Client: A methionine on a strand of human METTL5, an rRNA methyltransferase, lies amid the site I'm asking about. The binder is a 63-residue minibinder.

Target sequence: MKKVRLKELESRLQQVDGFEKPKLLLEQYPTRPHIAACMLYTIHNTYDDIENKVVADLGCGCGVLSIGTAMLGAGLCVGFDIDEDALEIFNRNAEEFELTNIDMVQCDVCLLSNRMSKSFDTVIMNPPFGTKNNKGTDMAFLKTALEMARTAVYSLHKSSTREHVQKKAAEWKIKIDIIAELRYDLPASYKFHKKKSVDIEVDLIRFSF

Starting binder: GKIENVRFFFRQFKRTVKFLQKQEGPMTFEQIFRKFARIALAIFAGAGVTEEDVREVVEDELN

How do they meet?

Consultant: The structures and effects on binding are all computed, so treat them as plausible estimates rather than measurements. That methionine, target M104, touches T16 and F19 of binder helix 1, while binder F9 rests against target F80, V105 and M116. From helix 2, I43 and F44 also reach M116, and R38 pairs with target D103. Each variant is compared with the baseline, the best design so far.

Client: What does I43->V do?

Consultant: Predicted affinity rises, and this becomes the baseline. Isoleucine touches target M116, S119 and F120, whereas the smaller valine keeps only F120. Meanwhile binder F8 gains target L111, and binder Q12 gains target C107. Less bulk on helix 2 may let helix 1 settle closer.

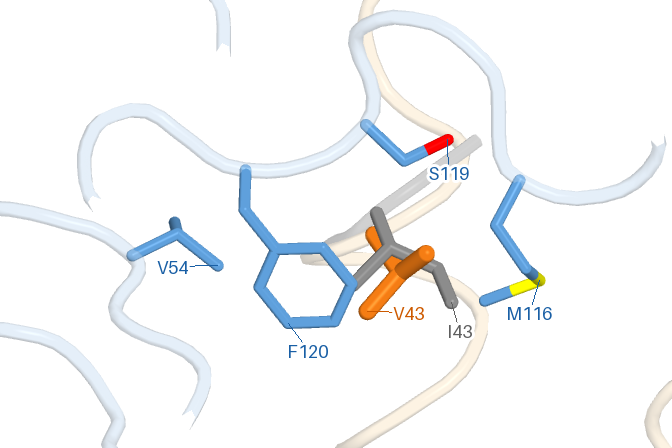
I43->V beside target M116, S119 and F120, with the old side chain gray, the new one orange and the target's residues blue. The close-ups each come from a single predicted structure, whose polar contacts are dashed; the text counts only contacts that most of the models share.

Client: And N5->D, early in helix 1?

Consultant: It scores about level, so N5 stays. Aspartate turns a contact with target R115 into a salt bridge, but contacts with target Q106 and C107 disappear, perhaps offsetting it.

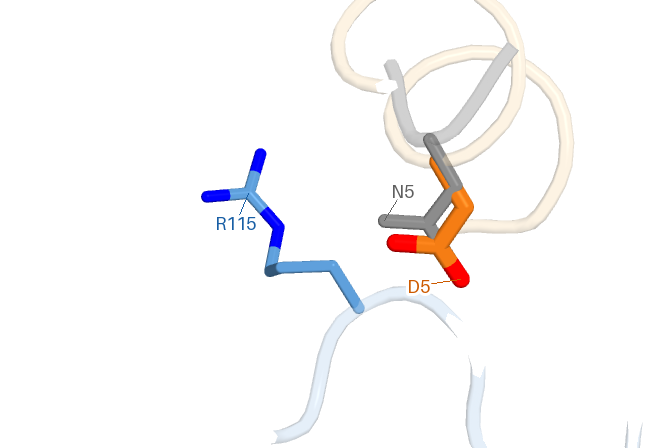
N5->D next to target R115.

Client: How about Q23->T/R38->L?

Consultant: Predicted affinity falls. In helix 1, threonine loses glutamine's hydrogen bond to target N91. Leucine gives up the salt bridge to target D103 and the hydrogen bond to the T100 backbone, and only grazes target L76. Losing these polar links is a likely cause, though neither substitution can be blamed alone.

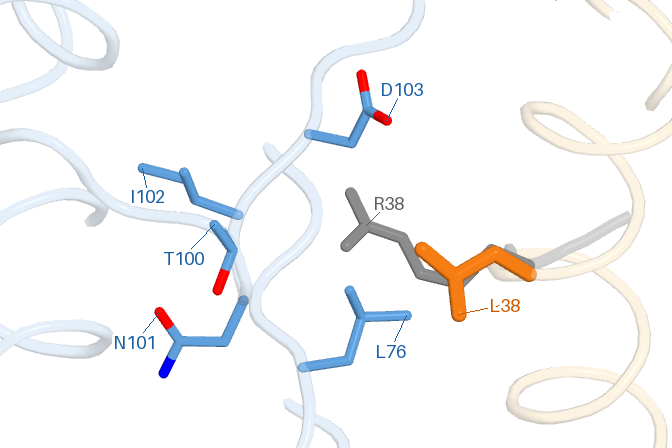
R38->L among target L76, T100 and D103.

Client: What happens with T16->W/Q23->N?

Consultant: The pair is expected to hurt. Tryptophan reaches target L87, N91 and M104 but drops threonine's hydrogen bond to the target Q106 backbone. Binder F19 loses M104, which suggests crowding. The shorter asparagine also loses the bond to target N91, so either change could be responsible.

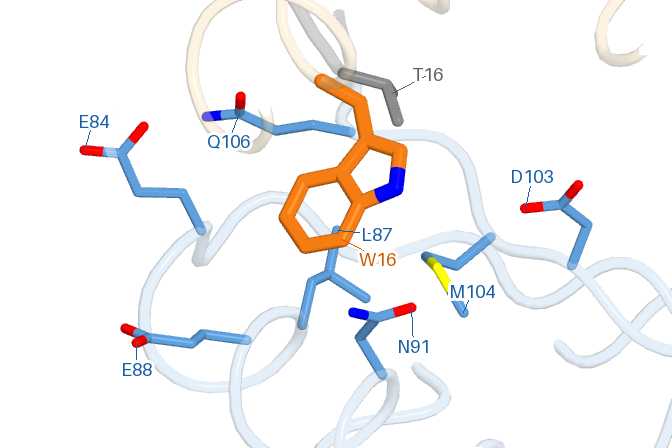
T16->W with target L87, N91, M104 and Q106.

Client: What about F19->Y?

Consultant: It scores below the baseline. Tyrosine hydrogen-bonds to the target E88 backbone and keeps M104, but loses L87, while binder R15 leaves target Q106. Accommodating the hydroxyl may pull the ring from its hydrophobic seat.

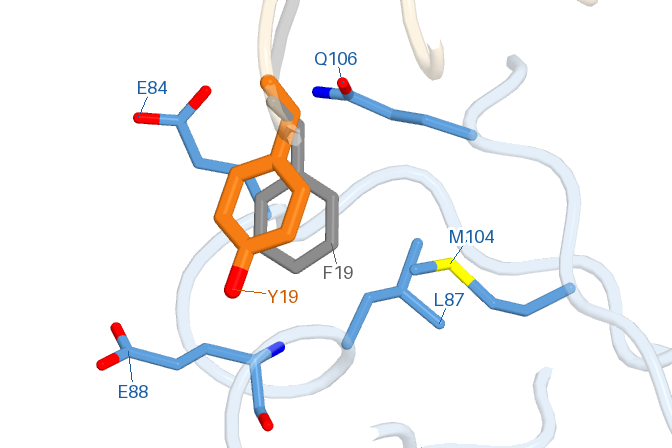
F19->Y near target L87, E88 and M104.

Client: And F19->K?

Consultant: Predicted affinity falls. Lysine forms a salt bridge with target E88 and a hydrogen bond to the E84 backbone, but abandons L87 and M104. Covering those nonpolar side chains seems to matter more than pairing with the acids beside them.

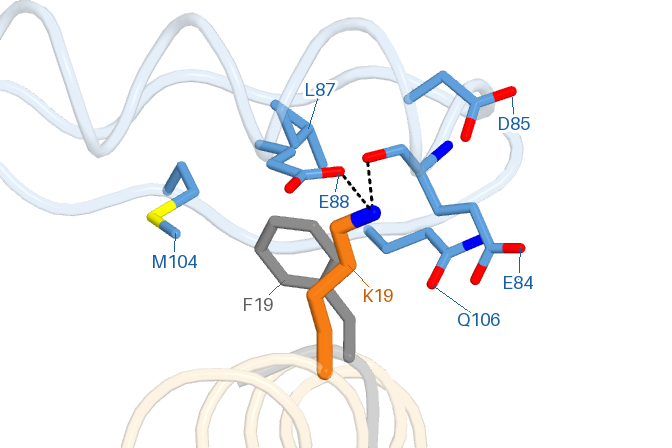
F19->K with target E84, L87, E88 and M104.

Client: How does K35->R/R38->K fare, in helix 2?

Consultant: It scores above the baseline, and both substitutions carry forward. R35 keeps the salt bridge to target D103 and also lies against that residue. K38 keeps the bond to the target T100 backbone but releases D103. Arginine's broad, flat head may engage the aspartate better from position 35, although neither change is isolated.

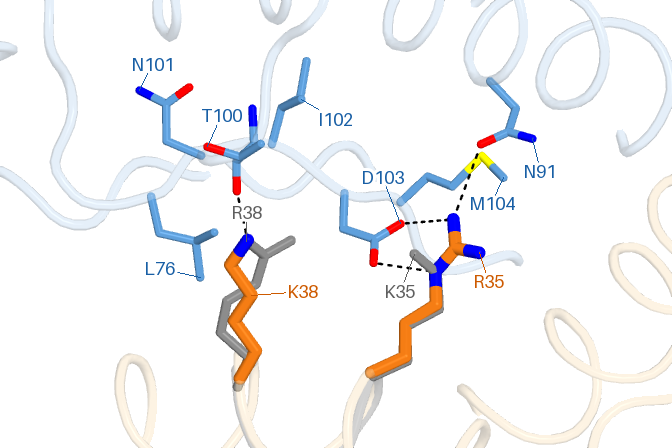
K35->R/R38->K around target T100 and D103.

Client: What of Q23->K/K38->R?

Consultant: Predicted affinity holds steady, and the baseline stands. K23 leans on target E88, which glutamine only brushes here. R38 regains target D103 and adds a hydrogen bond to the I102 backbone. The extra contacts don't explain the flat result.

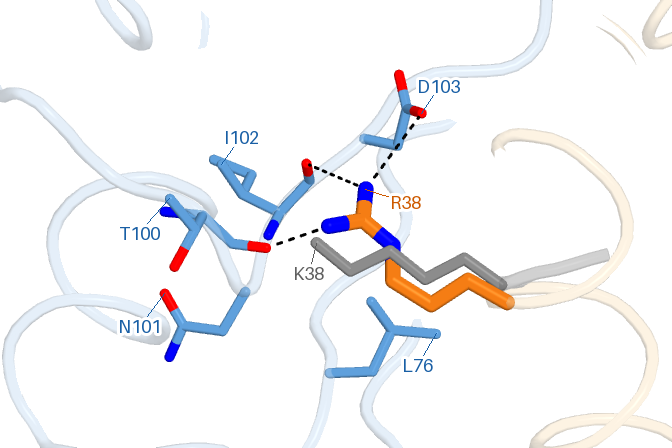
K38->R facing target T100, I102 and D103.

Client: And F8->A/A42->Y?

Consultant: The variant scores about the same and isn't kept. On helix 2, tyrosine covers target V54, G75 and L76 and bonds to the G75 backbone, where alanine hardly reaches. On helix 1, A8 loses target L111 and L112, and binder F9 loses target F80 and V105. A gain on one helix may cancel a loss on the other.

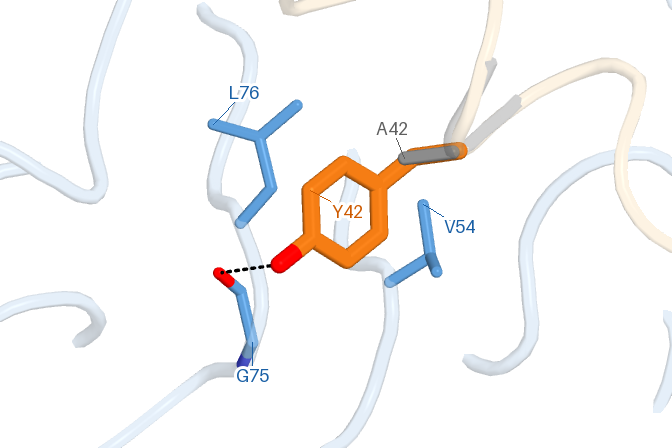
A42->Y alongside target V54, G75 and L76.

Client: What does R15->N/T16->S do?

Consultant: It is expected neither to help nor to hurt, so the baseline is unchanged. Serine preserves the hydrogen bond to the target Q106 backbone but, lacking threonine's methyl group, loses target M104. N15 adds its own bond to that backbone, possibly compensating.

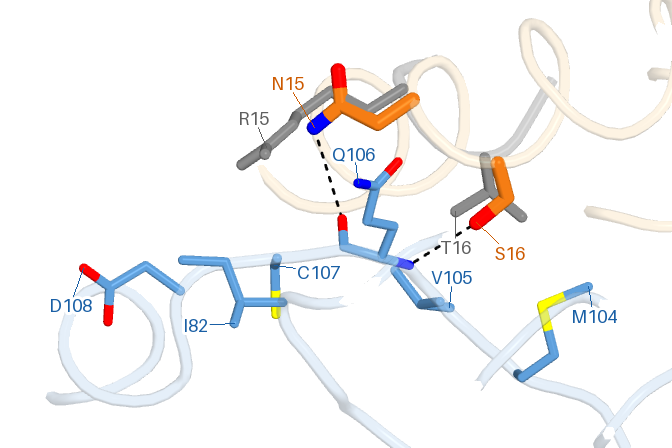
R15->N/T16->S by target M104 and Q106.

Client: How about Q12->E/K38->R?

Consultant: There is little predicted change, and neither is adopted. R38 again engages target D103 and the I102 backbone. In helix 1, however, E12 only skims target C107, and binder T16 and L20 lose target M104. Arginine at 38 may add little once binder R35 serves D103.

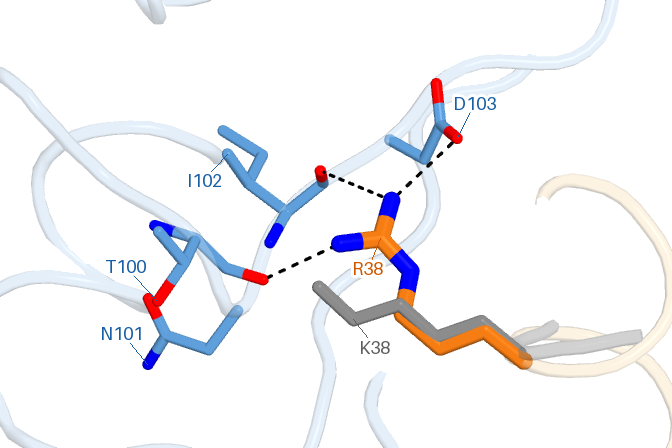
K38->R with target T100, I102 and D103.

Client: And F9->L/F19->M?

Consultant: Predicted affinity rises, making this the baseline. Leucine keeps target V105 and M116 while letting go of F80. Methionine retains phenylalanine's partners, target E84, L87, E88 and M104. Binder N5 and Q23 gain hydrogen bonds to the backbones of target R115 and E88, respectively, and binder L20 meets target N91. Slimmer, more flexible hydrophobic side chains may seat helix 1 better, but the credit belongs to the pair.

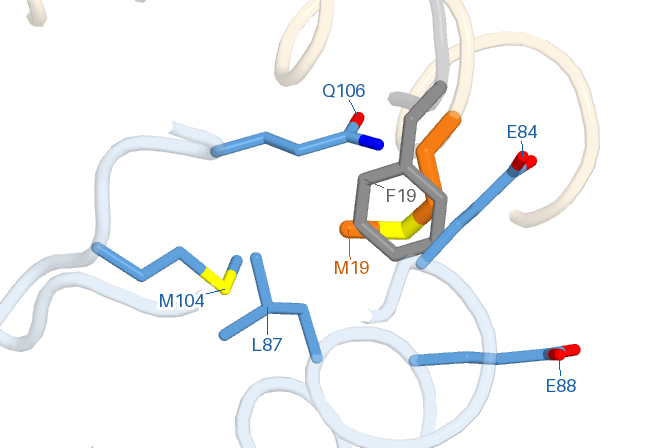
F19->M amid target E84, L87, E88 and M104.

Client: What happens with E24->T?

Consultant: It scores on a par with the baseline, so E24 remains. Threonine removes a likely repulsion between helix 1 and target E95, but also the hydrogen bond to target N91. The two effects may balance.

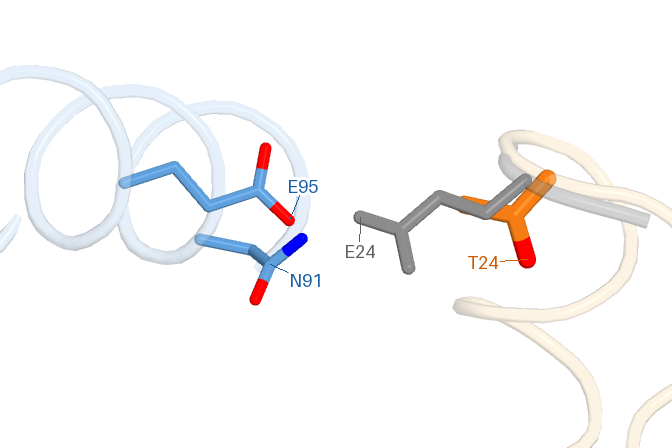
E24->T near target N91 and E95.

Client: And Q23->K alone?

Consultant: Predicted affinity hardly moves, and Q23 stays. Lysine trades hydrogen bonds with target N91 and the E88 backbone for a salt bridge to E88. It also approaches target R92, whose positive charge may blunt the benefit.

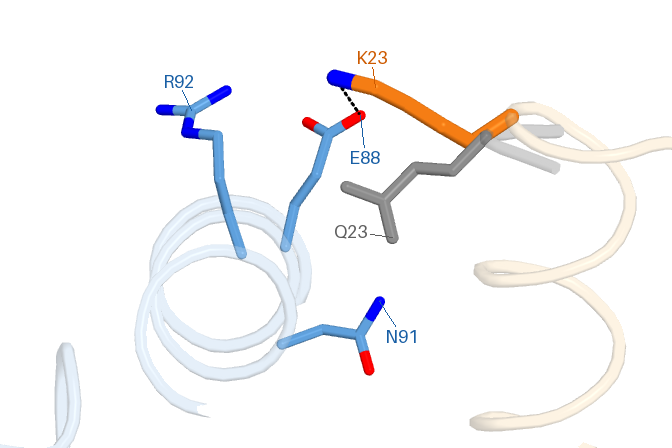
Q23->K beside target E88, N91 and R92.

Client: What about Q23->E/E24->K?

Consultant: The pair scores roughly level and isn't carried forward. K24 makes a salt bridge with target E95, but E23 now sits near the like-charged target E88. Both positions lose their bonds to target N91, and binder K22 loses its bridge to target E84. The repulsion appears simply to move.

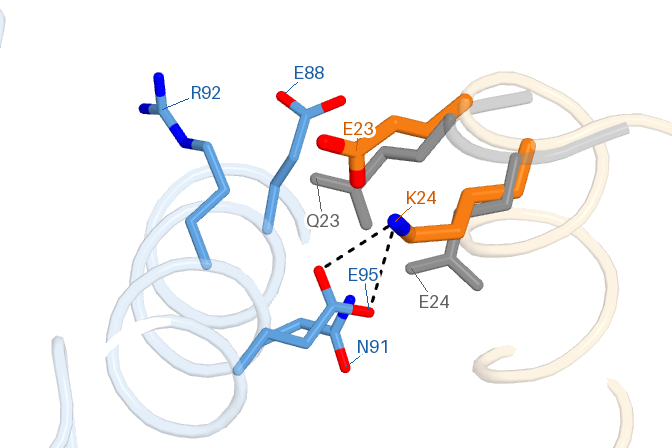
Q23->E/E24->K opposite target E88, N91, R92 and E95.

Client: Which design comes out best overall?

Consultant: The one carrying F9->L/F19->M/K35->R/R38->K/I43->V, whose predicted affinity is far above the start's and whose interface is modelled with confidence.

Final binder: GKIENVRFLFRQFKRTVKMLQKQEGPMTFEQIFRRFAKIALAVFAGAGVTEEDVREVVEDELN

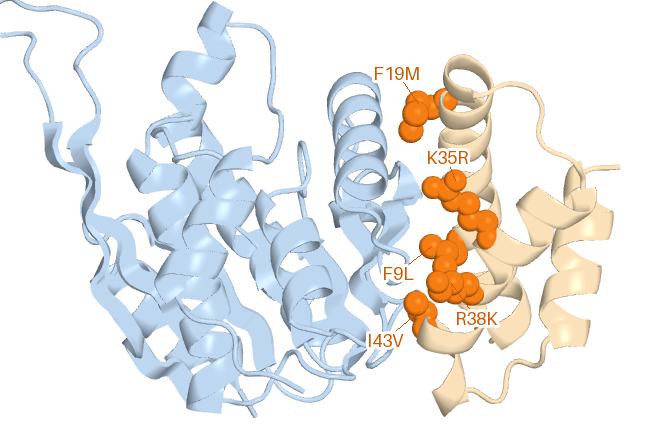
The whole final complex, with the target pale blue, the binder pale orange and side chains that differ from the start as orange spheres.

Client: So what does this target want from a binder?

Consultant: The predictions favor moderately sized hydrophobic side chains on two patches. Binder M19 covers target L87 and M104, with L20 alongside. Binder L9, V43 and F44 gather around target V105, M116 and F120, while binder F8 covers nearby L111 and R115.

Around those patches, they favor a small hydroxyl side chain at binder position 16 for the target Q106 backbone, arginine at 35 for target D103, and a long, basic hydrogen-bond donor at 38 for the target T100 backbone.

They argue against tyrosine or lysine at 19. Great bulk at 16 and leucine at 38 also look unfavorable, though each appears only alongside a substitution at 23. New salt bridges from binder positions 5, 23 and 24 are tolerated but bring no clear predicted gain.